Student: The target is the Transcription regulator AsnC/Lrp ligand binding domain-containing protein from unclassified Candidatus Altiarchaeales.

Target sequence: MSEQLDEIDRELINQLQNNPEIDIEELRDIINHNLNRRLSISTIYHRKNKLLDNKILRSEYAPDYLKINKATLCFIALKFEGHEENIFQQLREMNNVMEVHAVGGQYDAFLKVRGRDIHEIADLVFQIRTDYPIVKTTEIFFVLKTEKETLSIGI

Starting minibinder: QNFTLSIRITNDEDGDMRIVFKFRYDDDEEIVKEMNFSKDDDEDEKYERFKEGMEKMLDLAEKYLN

The two are predicted to dock like this:
């Protein structure tokens, strides 16, 4: 049941997603203003740590993909014919594969992939198809422009 | 203005490979290019021809982005 997240928890989750490095005093002031509350720094600190300890929030660095030479983004749909126990494990272990989803419908897997350029993407695609002949159909969707890419979600 | 750029690779039951490149800019006519390879064709050649096709399609897309 999600009622373990109260209004303070929800505000903390939203604010920390917006500014992960916000100082605790500013965080308290924003929360008190938005919720019309008079919470102490100690309360904010303990609530934030509880969210982290319970793994409701986690901290990860997201690089600027252009600056680390991984700006080429594509989505790859795979259709399997046959059975292969290890294909999802191997996909998860590929460094250029950022997301692997088992999907329903016309395709069996949907991947988010980044690379240096189209040549690195081609290498990945041919490696997958060479290593796993059960991959009958591969469809590659190159992202020509990203309008929004975020892990953040408001609650 | 909208782009579509997709590449579909399919192997048939005999192992023959077909690659279809589709590109469309906004309301223009769709450009379709197709490559076909026998299962017995050299794998390095299939790979090189695939890369050349991708490069040409992205070069085409770049002209519309600039």
């Amino acid at each position: 049941m999600s009622e373990q997240l109260d209004e303070i928890d929800r505000e903390l989750i939203n604010q920390l997603q917006n500014n992960p490095e916000i100082d605790i005093e500013e965080l308290r002031d924003i929360i008190n203003h938005n919720l019309n509350r008079r919470l102490s720094i100690s309360t904010i600190y303990h609530r934030k740590n509880k969210l982290l300890d319970n793994k409701i929030l986690r901290s990860e660095y997201a690089p600027d993909y252009l600056k680390i030479n991984k700006a080429t983004l594509c989505f790859i749909a795979l259709k399997f014919e046959g059975h292969e126990e290890n294909i999802f494990q191997q996909l998860r272990e590929m460094n250029n594969v950022m997301e692997v989803h088992a999907v329903g419908g016309q395709y069996d897997a949907f991947l988010k992939v980044r690379g240096r350029d189209i040549h690195e993407i081609a290498d990945l695609v041919f490696q997958i198809r060479t290593d796993y002949p059960i991959v009958k159909t591969t469809e590659i969707f190159f992202v020509l422009k990203t309008e929004k890419e975020t892990l953040s979600i408001g609650i | 203005q909208n782009f579509t750029l997709s590449i579909r690779i399919t192997n048939d039951e005999d192992g023959d490979m077909r690659i279809v490149f589709k590109f469309r800019y906004d309301d223009d006519e769709e450009i379709v290019k197709e490559m076909n390879f026998s299962k017995d064709d050299d794998e390095d050649e299939k790979y090189e021809r695939f890369k050349e096709g991708m490069e040409k399609m992205l070069d085409l897309a770049e002209k519309y982005l600039n």

Tutor: All structures and outcomes here are predictions from a modeled interface, not measurements.

Student: What happens when the binder takes Thr10 to Val, Asn11 to Gln, Met54 to Phe and Glu55 to Leu?

Tutor: This variant is predicted to be strongly deleterious against the starting design, our reference. Position 11 loses its hydrogen bond to target Arg129, Phe54 trades target Phe142 for Ala122 and Ile140, and Leu55 only grazes target Ile118. Any of these could contribute.

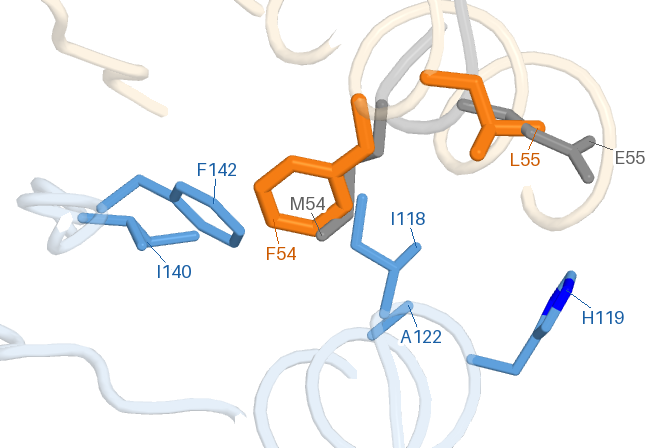
Met54 to Phe and Glu55 to Leu, with old side chains gray, new ones orange, and target residues including Ile118 and Phe142 blue. Dashes in these pictures mark polar contacts in a single prediction; the description keeps to bonds found in a majority of the models.

Student: And Leu5 to Phe, Asp12 to Glu, Tyr47 to Gln and Phe50 to Leu?

Tutor: The prediction is neutral. Leu50 still rests on target Ala122 and Phe126. Gln47 leaves Ala122 but keeps a hydrogen bond to target Asp123, which gains a possibly compensating salt bridge with binder Lys51.

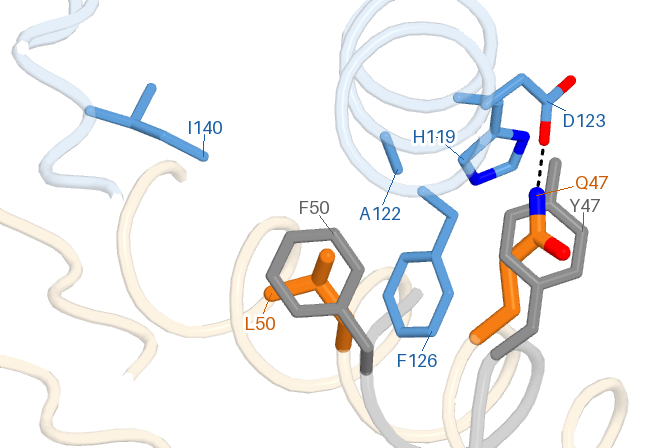
Tyr47 to Gln and Phe50 to Leu beside target Ala122, Asp123 and Phe126.

Student: How about Leu5 to Asn, Tyr47 to Phe, Phe50 to Asn and Leu58 to Lys?

Tutor: Together they are predicted to be deleterious. Phe47 lacks the hydroxyl that bonds to target Asp123, and small, polar Asn50 gives up the packing against target Ala122 and Phe126. These losses may outweigh Asn5's new hydrogen bond to the target backbone.

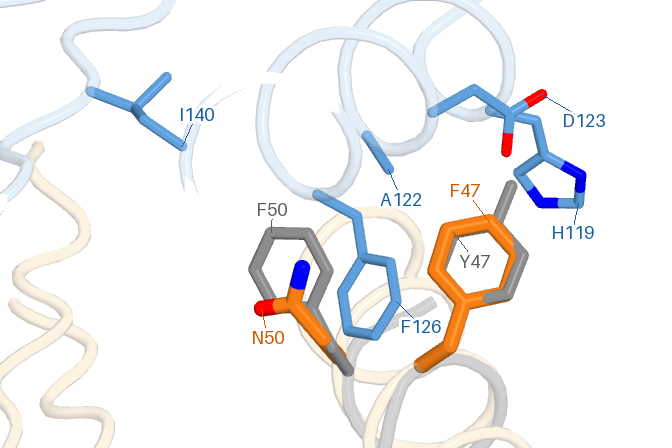
Tyr47 to Phe and Phe50 to Asn facing target Ala122, Asp123 and Phe126.

Student: What of Phe3 to His, Asn11 to Arg, Phe50 to Tyr and Lys51 to Arg?

Tutor: That set is predicted to be neutral. Arg51 bonds with target His119 and Asp123, and Tyr50 adds a hydrogen bond to the target backbone while retaining its packing. However, Arg11 puts positive charge beside target Arg129, so gains and costs may cancel.

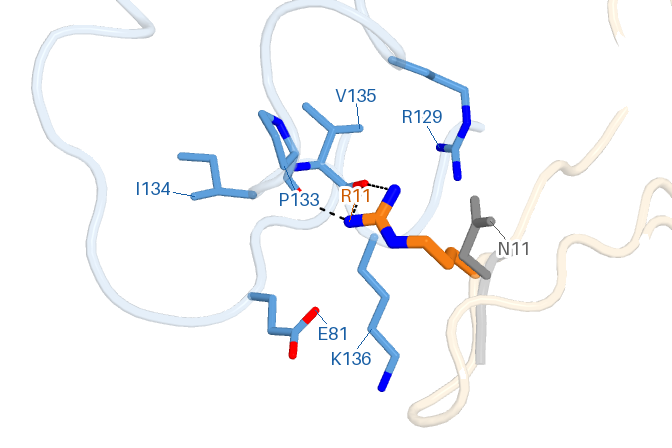
Asn11 to Arg near target Arg129, Pro133 and Lys136.

Student: What does Leu58 to Ile do?

Tutor: Its predicted effect is neutral. The isomer stays against target Ile118 and also reaches Phe142, without evident benefit.

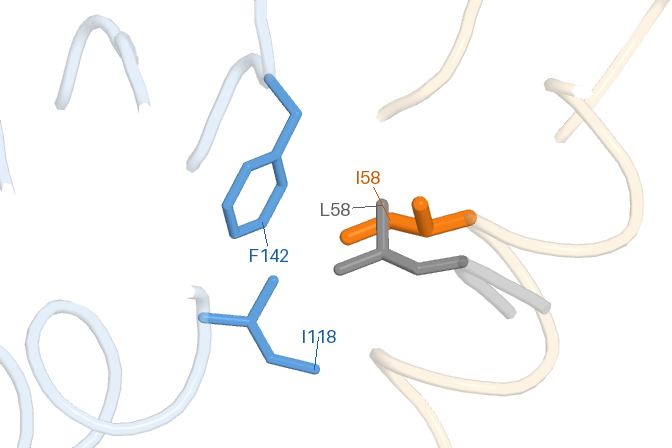
Leu58 to Ile with target Ile118 and Phe142.

Student: And Ile7 to Val, Thr10 to Ile, Asp12 to Glu and Met54 to Phe?

Tutor: This variant is predicted to be deleterious. Val7 keeps the backbone bond to target Ile140, and Phe54 adds target Ala122 and Ile140 to its partners, so the contacts don't explain the decline. Phe54 appears in two unfavorable variants and may be too bulky, though neither isolates it.

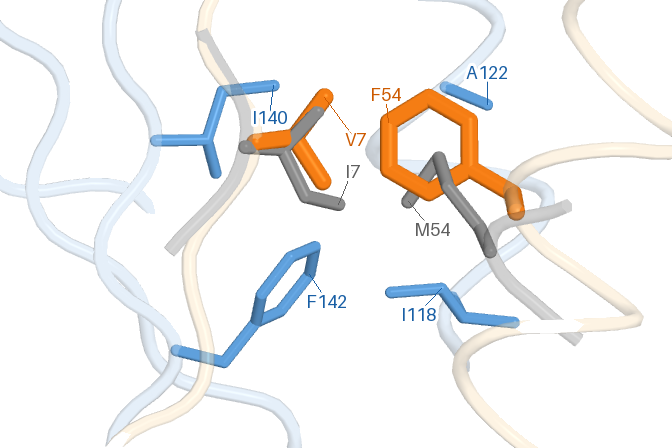
Ile7 to Val and Met54 to Phe among target Ile118, Ala122, Ile140 and Phe142.

Student: How does Ile9 to His fare?

Tutor: This single mutation is predicted to be strongly deleterious. His9 preserves the backbone pairing with target Thr138 and even adds a hydrogen bond with Arg129, so lost contacts aren't the explanation. A polar ring may suit this spot poorly compared with a branched hydrocarbon.

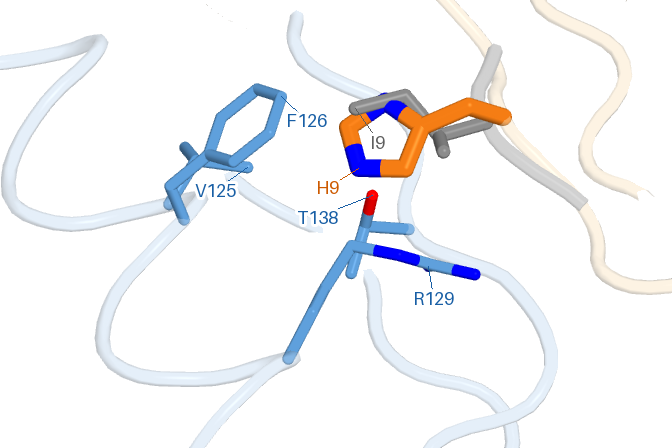
Ile9 to His amid target Val125, Phe126, Arg129 and Thr138.

Student: How about Tyr47 to Leu?

Tutor: It is predicted to be beneficial, and this variant becomes the reference. Leucine keeps the packing on target Ala122 and Phe126 but releases Asp123, which forms a salt bridge with binder Lys51. Binder Glu55 also settles against target His119. That bridge appears in a neutral variant too, so leucine's compact, nonpolar fit probably matters as well.

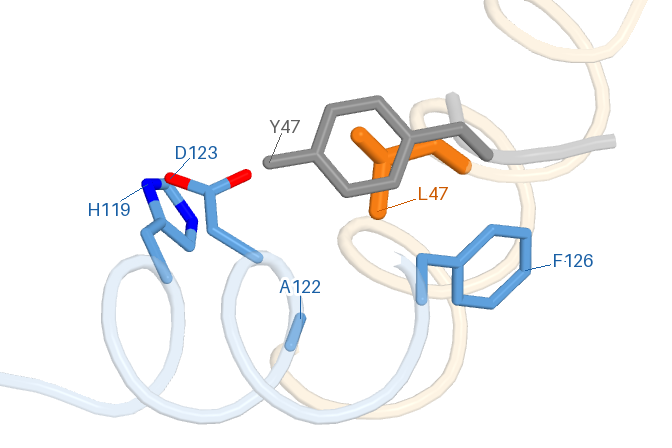
Tyr47 to Leu beside target His119, Ala122, Asp123 and Phe126.

Student: With Leu47 in place, what about Met54 to Leu?

Tutor: The prediction is neutral. Leucine loses target Ala122 but holds Ile118 and Phe142, which seems sufficient. Met54 stays.

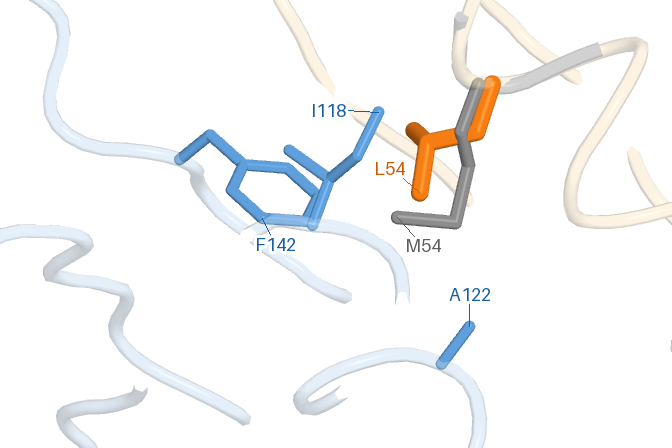
Met54 to Leu with target Ile118, Ala122 and Phe142.

Student: And Phe3 to Tyr, Leu5 to Glu, Phe50 to Gln and Glu55 to Tyr?

Tutor: These are predicted to be strongly deleterious together. Glu5 stops packing against target Leu144, binder positions 47 and 50 both lose target Ala122, and Tyr55 leaves target Ile118. Thinner hydrophobic coverage is a plausible cause.

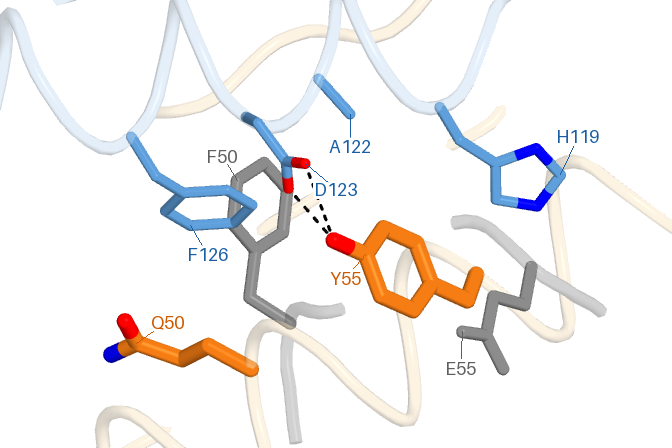
Glu55 to Tyr and Phe50 to Gln near target His119, Asp123 and Phe126, with the old binder overlaid on the new pose.

Student: What comes of Ile7 to Leu, Asp12 to Pro, Phe50 to Leu and Glu55 to Val?

Tutor: A deleterious result is predicted. Leu7 retains its contacts, but Leu50 loses target Phe126, and Val55 forfeits the hydrogen bond to target His119 and scarcely reaches Ile118. Since Leu50 also occurs in a neutral variant, its effect may depend on context.

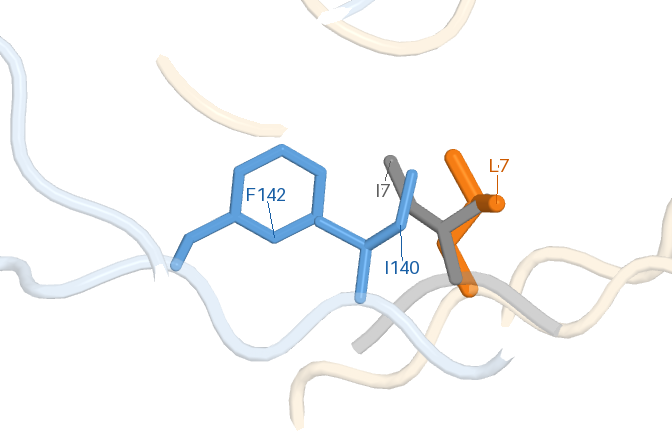
Ile7 to Leu against target Ile140 and Phe142.

Student: What about Ile7 to Trp, Arg8 to His, Ile9 to Gln and Asn11 to Asp?

Tutor: The combination is predicted to be strongly deleterious. Backbone pairing survives and Asp11 gains a salt bridge to target Arg129, but His8 loses the one to target Glu139. Gln9 again makes position 9 polar, which may be costly.

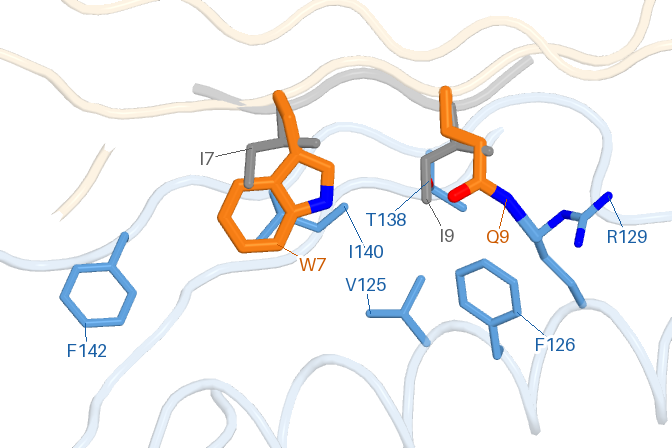
Ile9 to Gln and Ile7 to Trp along target Arg129, Thr138, Ile140 and Phe142.

Student: And Ile7 to Val by itself?

Tutor: It is predicted to be neutral. The shorter side chain still meets target Ile140 and Phe142, with the backbone bond intact.

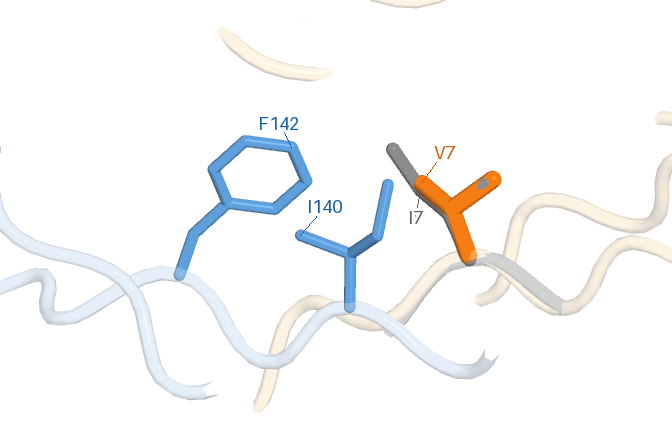
Ile7 to Val beside target Ile140 and Phe142.

Student: How do Ser6 to Met, Ile7 to Tyr, Ile9 to Asn and Glu43 to Tyr fare?

Tutor: Strongly deleterious is the prediction. Met6 shifts from target Phe141 to Glu139, Tyr43 reaches target Phe126, and Asn9 hydrogen bonds to target Arg129. Those contacts don't account for the drop, but it matches the other polar replacements of Ile9.

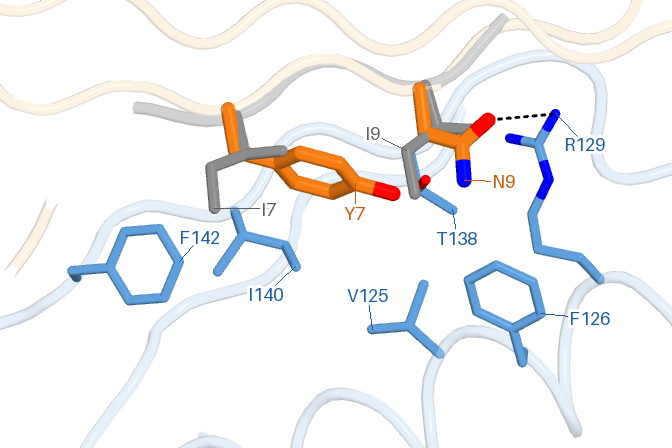
Ile9 to Asn and Ile7 to Tyr near target Arg129, Thr138, Ile140 and Phe142.

Student: What about Thr10 to Met, Glu43 to Tyr, Leu47 to Phe and Glu55 to Ala?

Tutor: This variant is also predicted to be strongly deleterious. Phe47 lies against target Asp123, whose salt bridge with binder Lys51 disappears, perhaps through crowding. Ala55 loses the hydrogen bond to target His119 and most contact with Ile118.

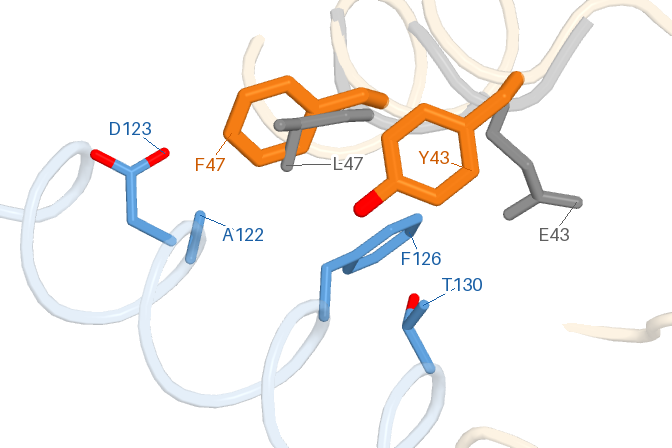
Leu47 to Phe and Glu43 to Tyr facing target Ala122, Asp123 and Phe126.

Student: And Leu5 to Ile?

Tutor: That mutation is predicted to be neutral. Either hydrophobic side chain leans on target Leu144.

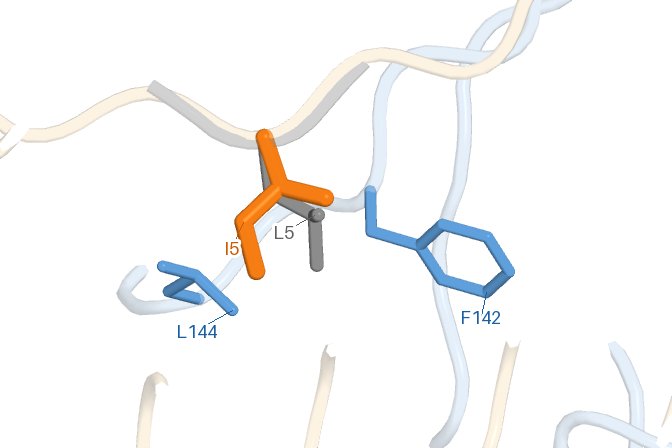
Leu5 to Ile with target Phe142 and Leu144.

Student: What happens with Phe3 to Val, Ile7 to Val, Asn11 to Thr and Leu58 to Tyr?

Tutor: The set is predicted to be beneficial, and all four enter the reference. Val3, Val7 and Thr11 preserve their predecessors' contacts. Tyr58 extends beyond target Ile118 to Phe142 and Leu144, and binder Leu5 gains a backbone bond with Phe142. The ring's broader reach may help, but no variant isolates it.

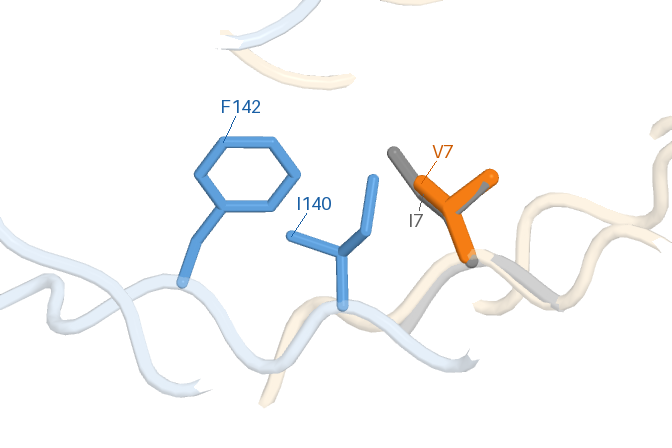
Ile7 to Val next to target Ile140 and Phe142.

Student: Which design is best overall?

Tutor: This reference, carrying Val3, Val7, Thr11, Leu47 and Tyr58. Together they are predicted to be strongly beneficial relative to the start, and the interface is modeled with confidence.

Final sequence: QNVTLSVRITTDEDGDMRIVFKFRYDDDEEIVKEMNFSKDDDEDEKLERFKEGMEKMYDLAEKYLN

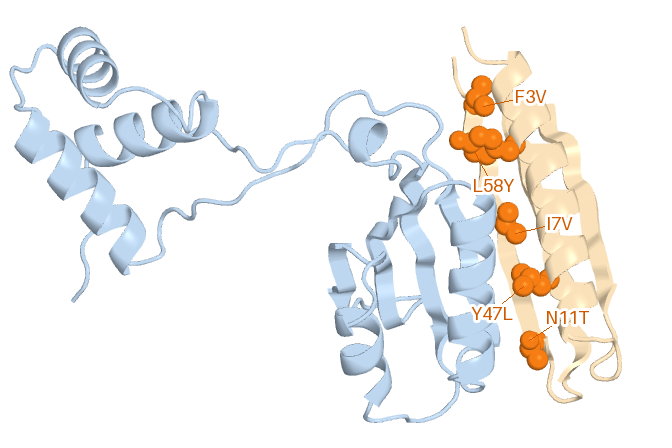
The final complex, with the target pale blue, the binder pale orange, and side chains that differ from the start as orange spheres.

Student: So what does this target want from a binder?

Tutor: The predictions favor a strand whose positions 5, 7, 9 and 11 pair backbones with target Phe142, Ile140, Thr138 and Lys136. On that strand they favor isoleucine at 9, valine or isoleucine at 7, and a hydrophobic residue at 5 against target Leu144. Arg8 pairs with target Glu139, while threonine or asparagine at 11 hydrogen bonds to target Arg129.

On the binder's helix, they favor leucine at 47 and an aromatic ring at 50 over target Ala122 and Phe126, with methionine or leucine at 54 and, tentatively, tyrosine at 58 over target Ile118 and Phe142. Binder Lys51 and Glu55 supply polar partners for target Asp123 and His119.

The clearest thing to avoid is a polar residue at binder position 9. Large aromatics at 7, amides at 50, phenylalanine at 47 or 54, and replacing Glu55 also look unfavorable, though that evidence comes only from combined mutations.